# Editing a minibinder against cytochrome c6

The target was cytochrome c6 from *Pyropia yezoensis*.

Target sequence: ADLDNGEKVFSANCAACHAGGNNAIMPDKTLKKDVLEANSMNTIDAITYQVQNGKNAMPAFGGRLVDEDIEDAANYVLSQSEKGW

Starting binder sequence: RRFTVRELKEYFRRKAAESPDEADENARFILESLRGFDPAEVLRRFLKMFLEENLSEKNPIAFYISIRIMLSLAEEVPDDVVIDV

Backbone model:
């Protein structure tokens, strides 16, 4: 995965809601490591699925972002969660 | 910190006039998934993260996306409502 591209995709598409690993809409549902683990979102496949399909207030990016960009952003999220954002 | 919706709208309108088309398009996309939520509470949550993350310096695109989202939410809230973050 291309983490530099993942960061660019995250900054342009996700950071309005998820800056710093937070969640503006659902403040409990952060991208912090312990929260991802508690919600079974600590894998590339899980993150990629949610980015593609959306959930609740999070829109579906499938068809808007290409699959490679979604995967790179998912890898960036997981990498940042391991570092503590 | 406490803000009236009136003063928030004045600030958001000034910043939205500087917004690139990319940010406007992304904001409209995100706003579609926010239908049905309480606009005042979502505005408060966005504003809290917005103030904490210093997006203007770190991520100008996310800054303008956030501004456009918050402006649209604020337009649905009476001017004299106080948002307390």
């Amino acid at each position: 995965a291309d983490l530099d591209n993942g960061e660019k995709v995250f900054s342009a598409n996700c950071a309005a809601c998820h800056a710093g690993g937070n969640n503006a809409i659902m403040p409990d549902k952060t991208l912090k490591k312990d929260v991802l683990e508690a919600n079974s979102m600590n894998t590339i496949d899980a993150i990629t699925y949610q980015v593609q399909n959306g959930k609740n207030a999070m829109p579906a990016f499938g068809g808007r972002l290409v699959d490679e960009d979604i995967e790179d952003a998912a890898n960036y999220v997981l990498s940042q969660s391991e570092k503590g954002w | 910190r406490r803000f009236t919706v009136r003063e928030l709208k004045e600030y958001f309108r000034r910043k939205a006039a500087e917004s690139p088309d990319e940010a406007d398009e992304n904001a409209r996309f995100i706003l579609e998934s926010l239908r049905g939520f309480d606009p005042a509470e979502v505005l408060r949550r966005f504003l809290k993260m917005f103030l904490e993350e210093n997006l203007s310096e770190k991520n100008p695109i996310a800054f303008y996306i956030s501004i456009r989202i918050m402006l649209s939410l604020a337009e649905e809230v009476p001017d004299d409502v106080v948002i307390d973050v």

All structures and binding outcomes here are predictions, with no experimental measurements behind them.

## Helix 2 and the surface around target P59

The first variant, F29→S + S33→G, was strongly disfavored by the calculation relative to the starting design, which remained the template (the best design so far). Binder F29 had rested against target P59, F61 and R64, whereas serine reached only P59. Glycine gave up the hydrogen bond from binder S33 to the backbone of target A57. Stripping side chains from this helix probably left the patch poorly covered, though neither edit was tested alone.

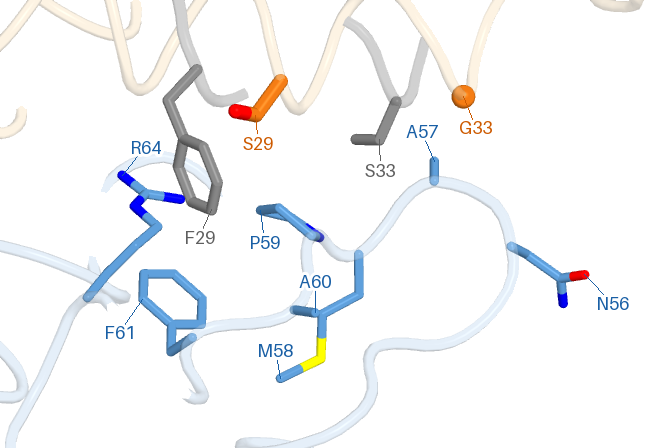
F29→S + S33→G beside target A57, P59, F61 and R64, with old side chains in gray, new ones in orange and target residues in blue. Each close-up shows one of several predicted models, with close polar atoms joined by dashes; a bond that most other predictions lack is treated as absent in the text.

With F29→H + E53→V, predicted binding was essentially unchanged. Histidine kept the phenylalanine's contacts and added hydrogen bonds to target R64 and the A60 backbone, while binder N26 lost its bond to R64. On helix 3, valine still touched target A19 but could not replace the glutamate's hydrogen bond to target N22. Gains and losses may have cancelled, and neither edit was kept.

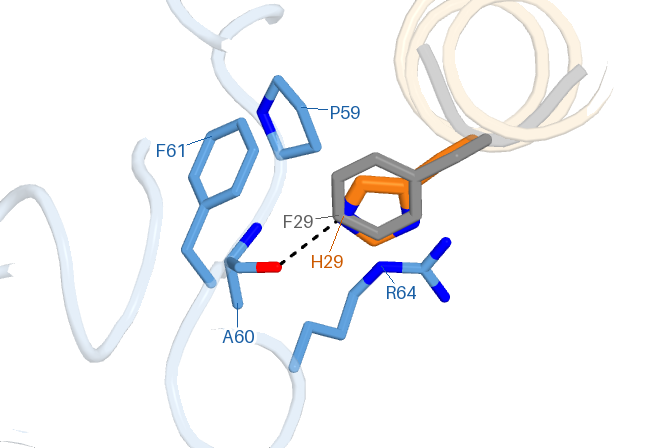
F29→H with target P59, A60, F61 and R64.

S33→E + E53→I was predicted to be harmless but offered no gain, so the template stood. Glutamate still lay against target A57 and P59, and isoleucine against target A19, but the hydrogen bonds to the target's A57 backbone and N22 disappeared. Neither bond appeared essential while the packing remained.

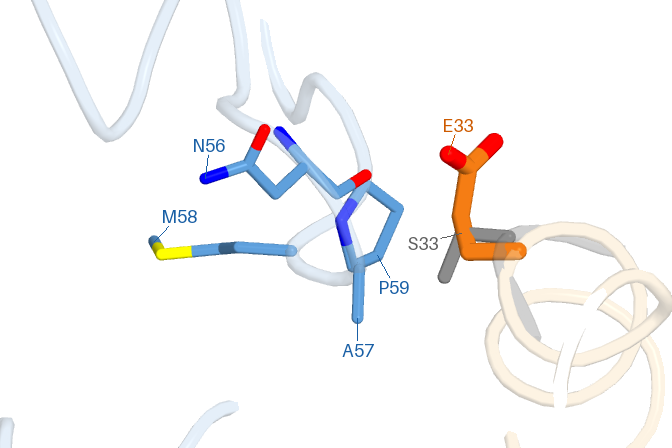
S33→E with target N56, A57, M58 and P59.

## Helix 3 and the loop around target I25

F46→M + N59→L left predicted binding about the same and was not adopted. Binder F46 had covered target C17, A24 and I25, of which methionine retained only I25. In the binder loop before helix 4, leucine lacked the amide with which N59 had bonded to the target S11 backbone. Binder I61 gained contact with target A12, but the contacts did not clearly explain why the losses cost so little.

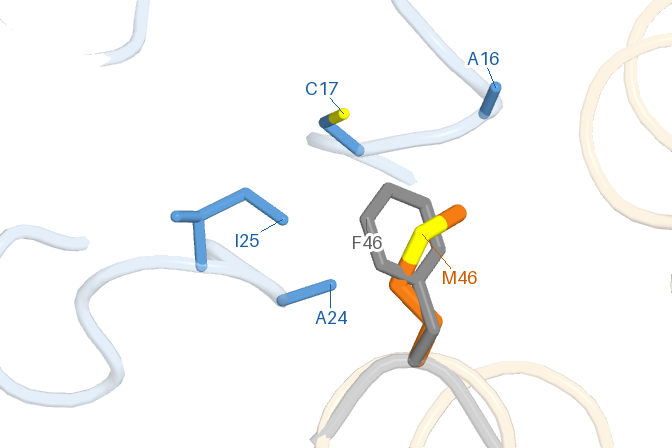
F46→M with target A16, C17, A24 and I25.

F46→Y + M49→I was predicted to weaken binding and was discarded. Tyrosine formed hydrogen bonds with the target backbone at A16 and A24, and isoleucine sat against target N22 and A24. However, both positions lost contact with target C17, and binder N26 lost its bond to the target A12 backbone. Burying a polar group costs it its bonds to water, so the new hydrogen bonds may not have repaid the lost packing.

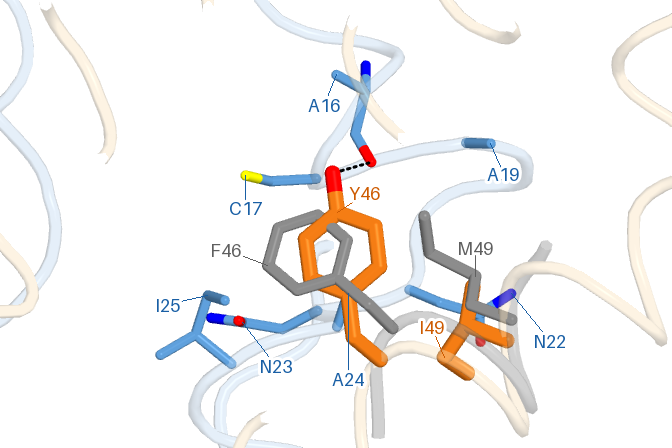
F46→Y + M49→I with target A16, C17, N22, A24 and I25.

For F37→W + R45→F, predicted binding was greatly reduced, leaving the template in place. In the loop after helix 2, tryptophan kept the contacts of F37 with target M26 and A57 and added I25. Phenylalanine at binder position 45 still met target P27 but could not donate arginine's hydrogen bond to the target I25 backbone. That loss, the bulk of tryptophan, or both could have been responsible.

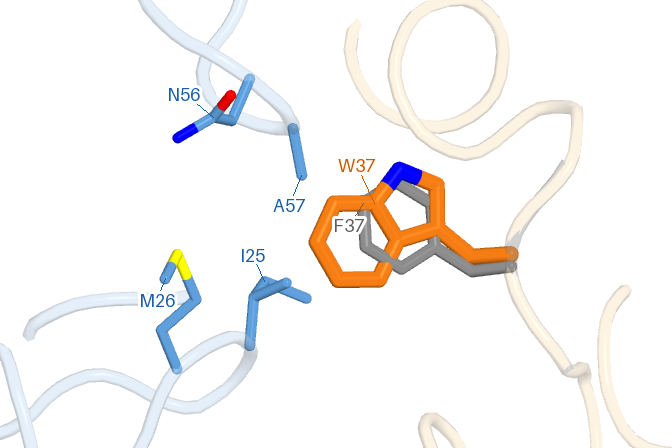
F37→W with target I25, M26, N56 and A57.

R45→W + F46→M was predicted to be very harmful and was also dropped. Tryptophan preserved the contact with target P27 without the bond to the I25 backbone, and methionine touched target A24 and I25 but not C17. Because F46→M had been tolerated in another pairing, the loss of R45 was the likelier cause.

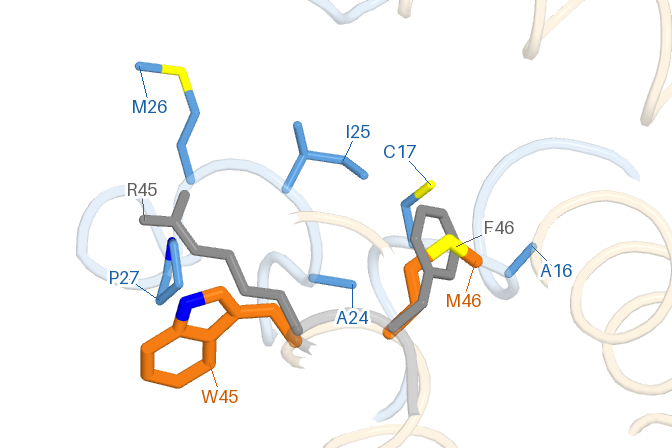
R45→W + F46→M with target C17, A24, I25 and P27.

## The target helix at A12 and the loop that follows

N26→Q + I61→F was predicted to strengthen binding and became the template. On helix 2, binder N26 had hydrogen-bonded to target R64 and the A12 backbone. Glutamine, longer by a methylene, kept R64 and bonded to target N13 instead of A12. On helix 4, phenylalanine settled against target A12, which isoleucine had only grazed. Extra reach plausibly helped, although the two contributions could not be separated.

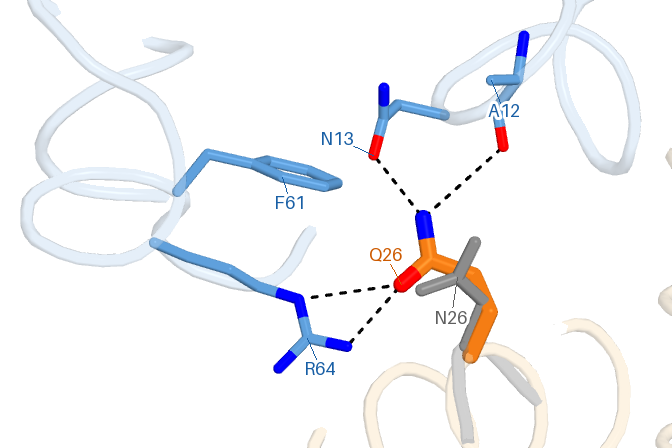
N26→Q with target A12, N13, F61 and R64.

On this template, M49→I + E53→Q made no appreciable difference to predicted binding and was not retained. Isoleucine exchanged methionine's contact with target C17 for one with N23, keeping N22 and A24. Glutamine stayed against target A19 without the hydrogen bond to N22, which again seemed dispensable.

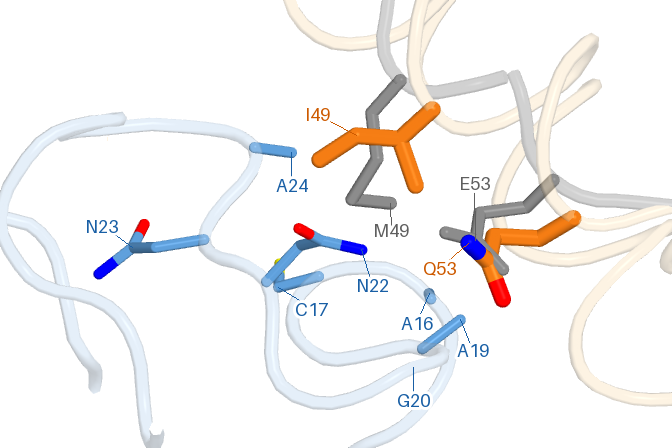
M49→I + E53→Q with target C17, A19, N22, N23 and A24.

M49→I + S66→A was disfavored by the calculation and set aside. The shorter, branched isoleucine again failed to reach target C17, while position 66 on helix 4 only brushed target A16 as either residue. Binder S33 also lost its bond to the target A57 backbone, so small losses may have added up.

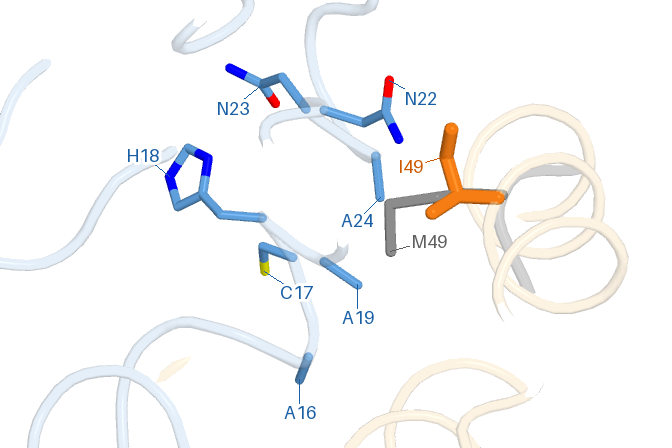
M49→I with target C17, N22, N23 and A24.

After F61→G + E76→A, predicted binding was reduced, and the template was kept. Glycine removed the binder ring that had covered target A12, and nearby binder N59 lost its bond to the target S11 backbone. Binder position 76 had no lasting target contact before or after. This pointed to the missing ring, although glycine can also destabilize a helix.

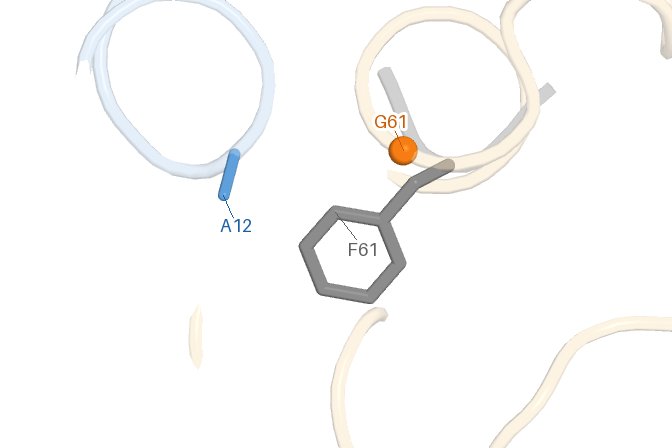
Binder edit F61→G with target A12.

## Helix 3 and target residues A16 to I25

R28→D + E53→Q was slightly favored by the calculation, and both edits entered the template. Glutamine kept the contact with target A19 and gave up the bond to N22. Position 28 on helix 2 made no persistent target contact as either arginine or aspartate. Both edits altered the binder's charge, but the contacts did not explain the small gain.

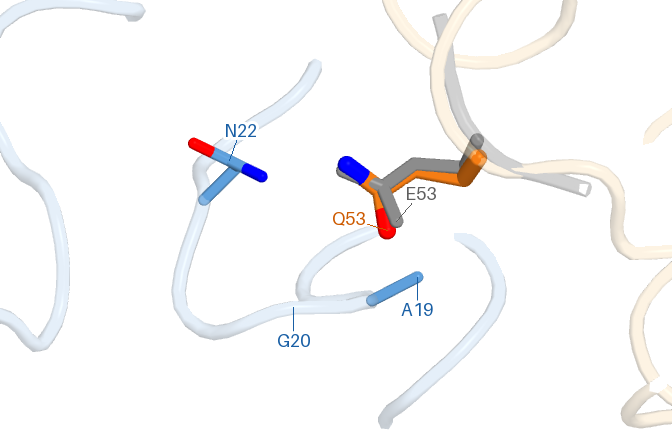
E53→Q with target A19, G20 and N22.

M49→I + V82→I was predicted to be harmful and was not carried forward. Binder position 49 once more traded target C17 for N23, while position 82, on a binder strand, engaged the target in neither form. The trade may have been unfavorable in this setting, though an effect on the binder's own fold was also possible.

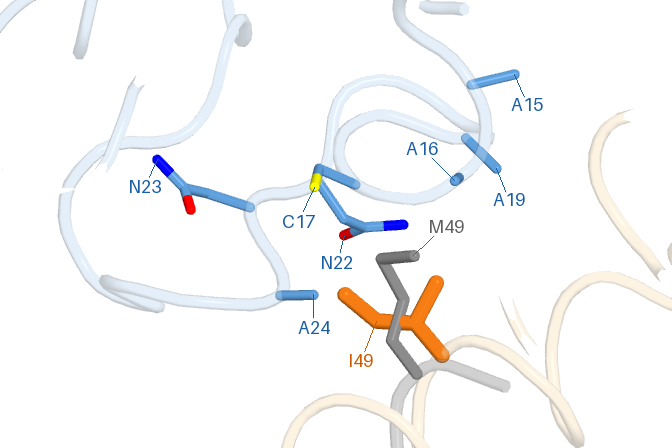
M49→I among target C17, A19, N22, N23 and A24.

Q53→E + I65→T was predicted to weaken binding sharply, so the template stood. Glutamate restored the hydrogen bond to target N22, and threonine on helix 4 still touched target A16, but placed a polar side chain against that nonpolar residue. Elsewhere, binder Q26 lost its bond to target R64 while gaining one to the A12 backbone, and binder N59 let go of target S11. The interface appeared to have shifted at a cost that the restored bond could not offset.

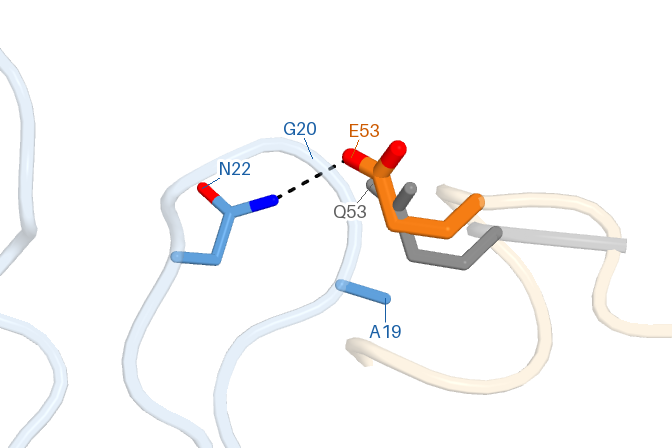
Q53→E with target A19, G20 and N22.

F46→V + F61→Y was heavily disfavored by the calculation and discarded. In the template, binder F46 spanned target A16, C17, A24 and I25, a surface that valine scarcely reached. Tyrosine made only glancing contact with target A12, and binder N59 again parted from target S11. Poorer packing at both edited sites was a plausible cause.

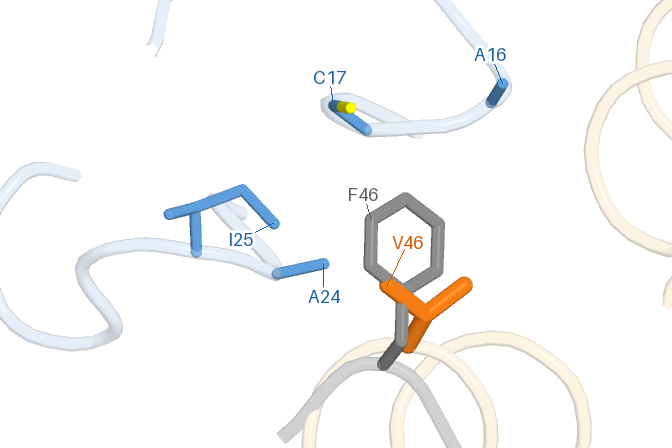
F46→V with target A16, C17, A24 and I25.

With M49→I + F50→A, predicted binding was improved, and this variant became the template. Isoleucine met target N22, N23 and A24 and lost C17, as in earlier variants that had brought no gain. Binder position 50 had no stable target contact as either residue, but binder F37 now touched target I25, and binder R45 touched target A24. Removing a bulky neighbor may have let helix 3 settle differently, although F50→A was never tested alone.

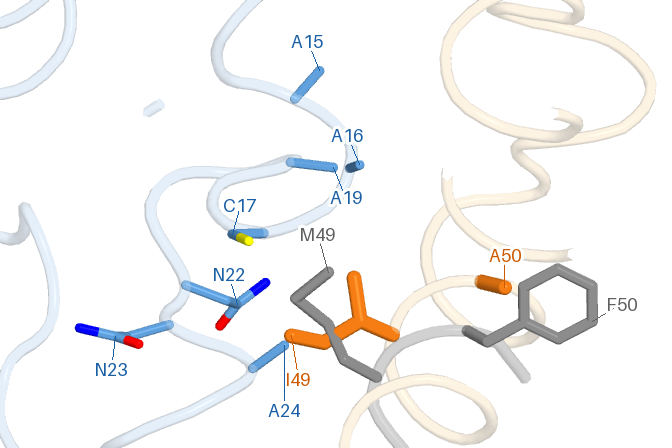
M49→I + F50→A with target C17, N22, N23 and A24.

## The whole interface

The best design carried N26→Q + R28→D + M49→I + F50→A + E53→Q + I61→F. Its predicted binding was greatly improved over the start, and its interface was modelled with confidence.

Final binder sequence: RRFTVRELKEYFRRKAAESPDEADEQADFILESLRGFDPAEVLRRFLKIALEQNLSEKNPFAFYISIRIMLSLAEEVPDDVVIDV

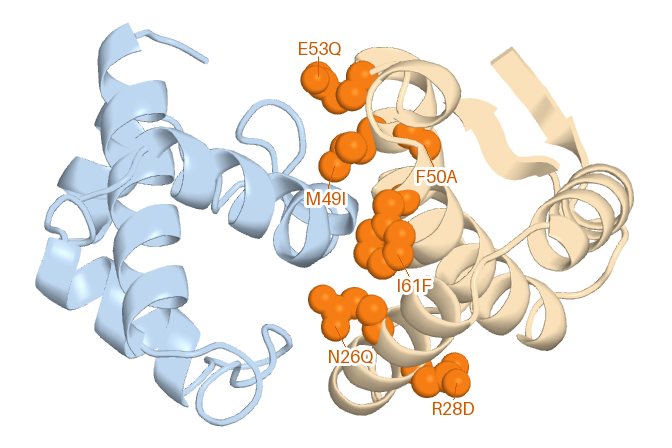
The final complex, with the target in pale blue, the binder in pale orange and side chains that differ from the start as orange spheres.

On binder helix 2, the predictions favored a design with glutamine at 26, bonding to target N13 and R64, and a ring at 29, covering target P59, F61 and R64. Binder E25 also formed a salt bridge with R64 in the final model. On helix 3, they favored arginine at 45 to bond with the target I25 backbone and a large nonpolar side chain at 46. Binder position 53 tolerated several residues that touched target A19, while isoleucine at 49 was favored only alongside alanine at 50. Along the target helix, the preferred design set binder N59 against target S11, binder F61 against target A12, and binder I65 against target A16.

The predictions argued against shrinking binder positions 29 and 33 together, replacing R45 with an aromatic residue, or placing valine or tyrosine at 46, glycine or tyrosine at 61, or threonine at 65. Each caution came from paired edits, so blame on any single residue remained an inference. Overall, the calculation tended to favor close packing on this target's small nonpolar residues, and added hydrogen bonds did not reliably improve predicted binding.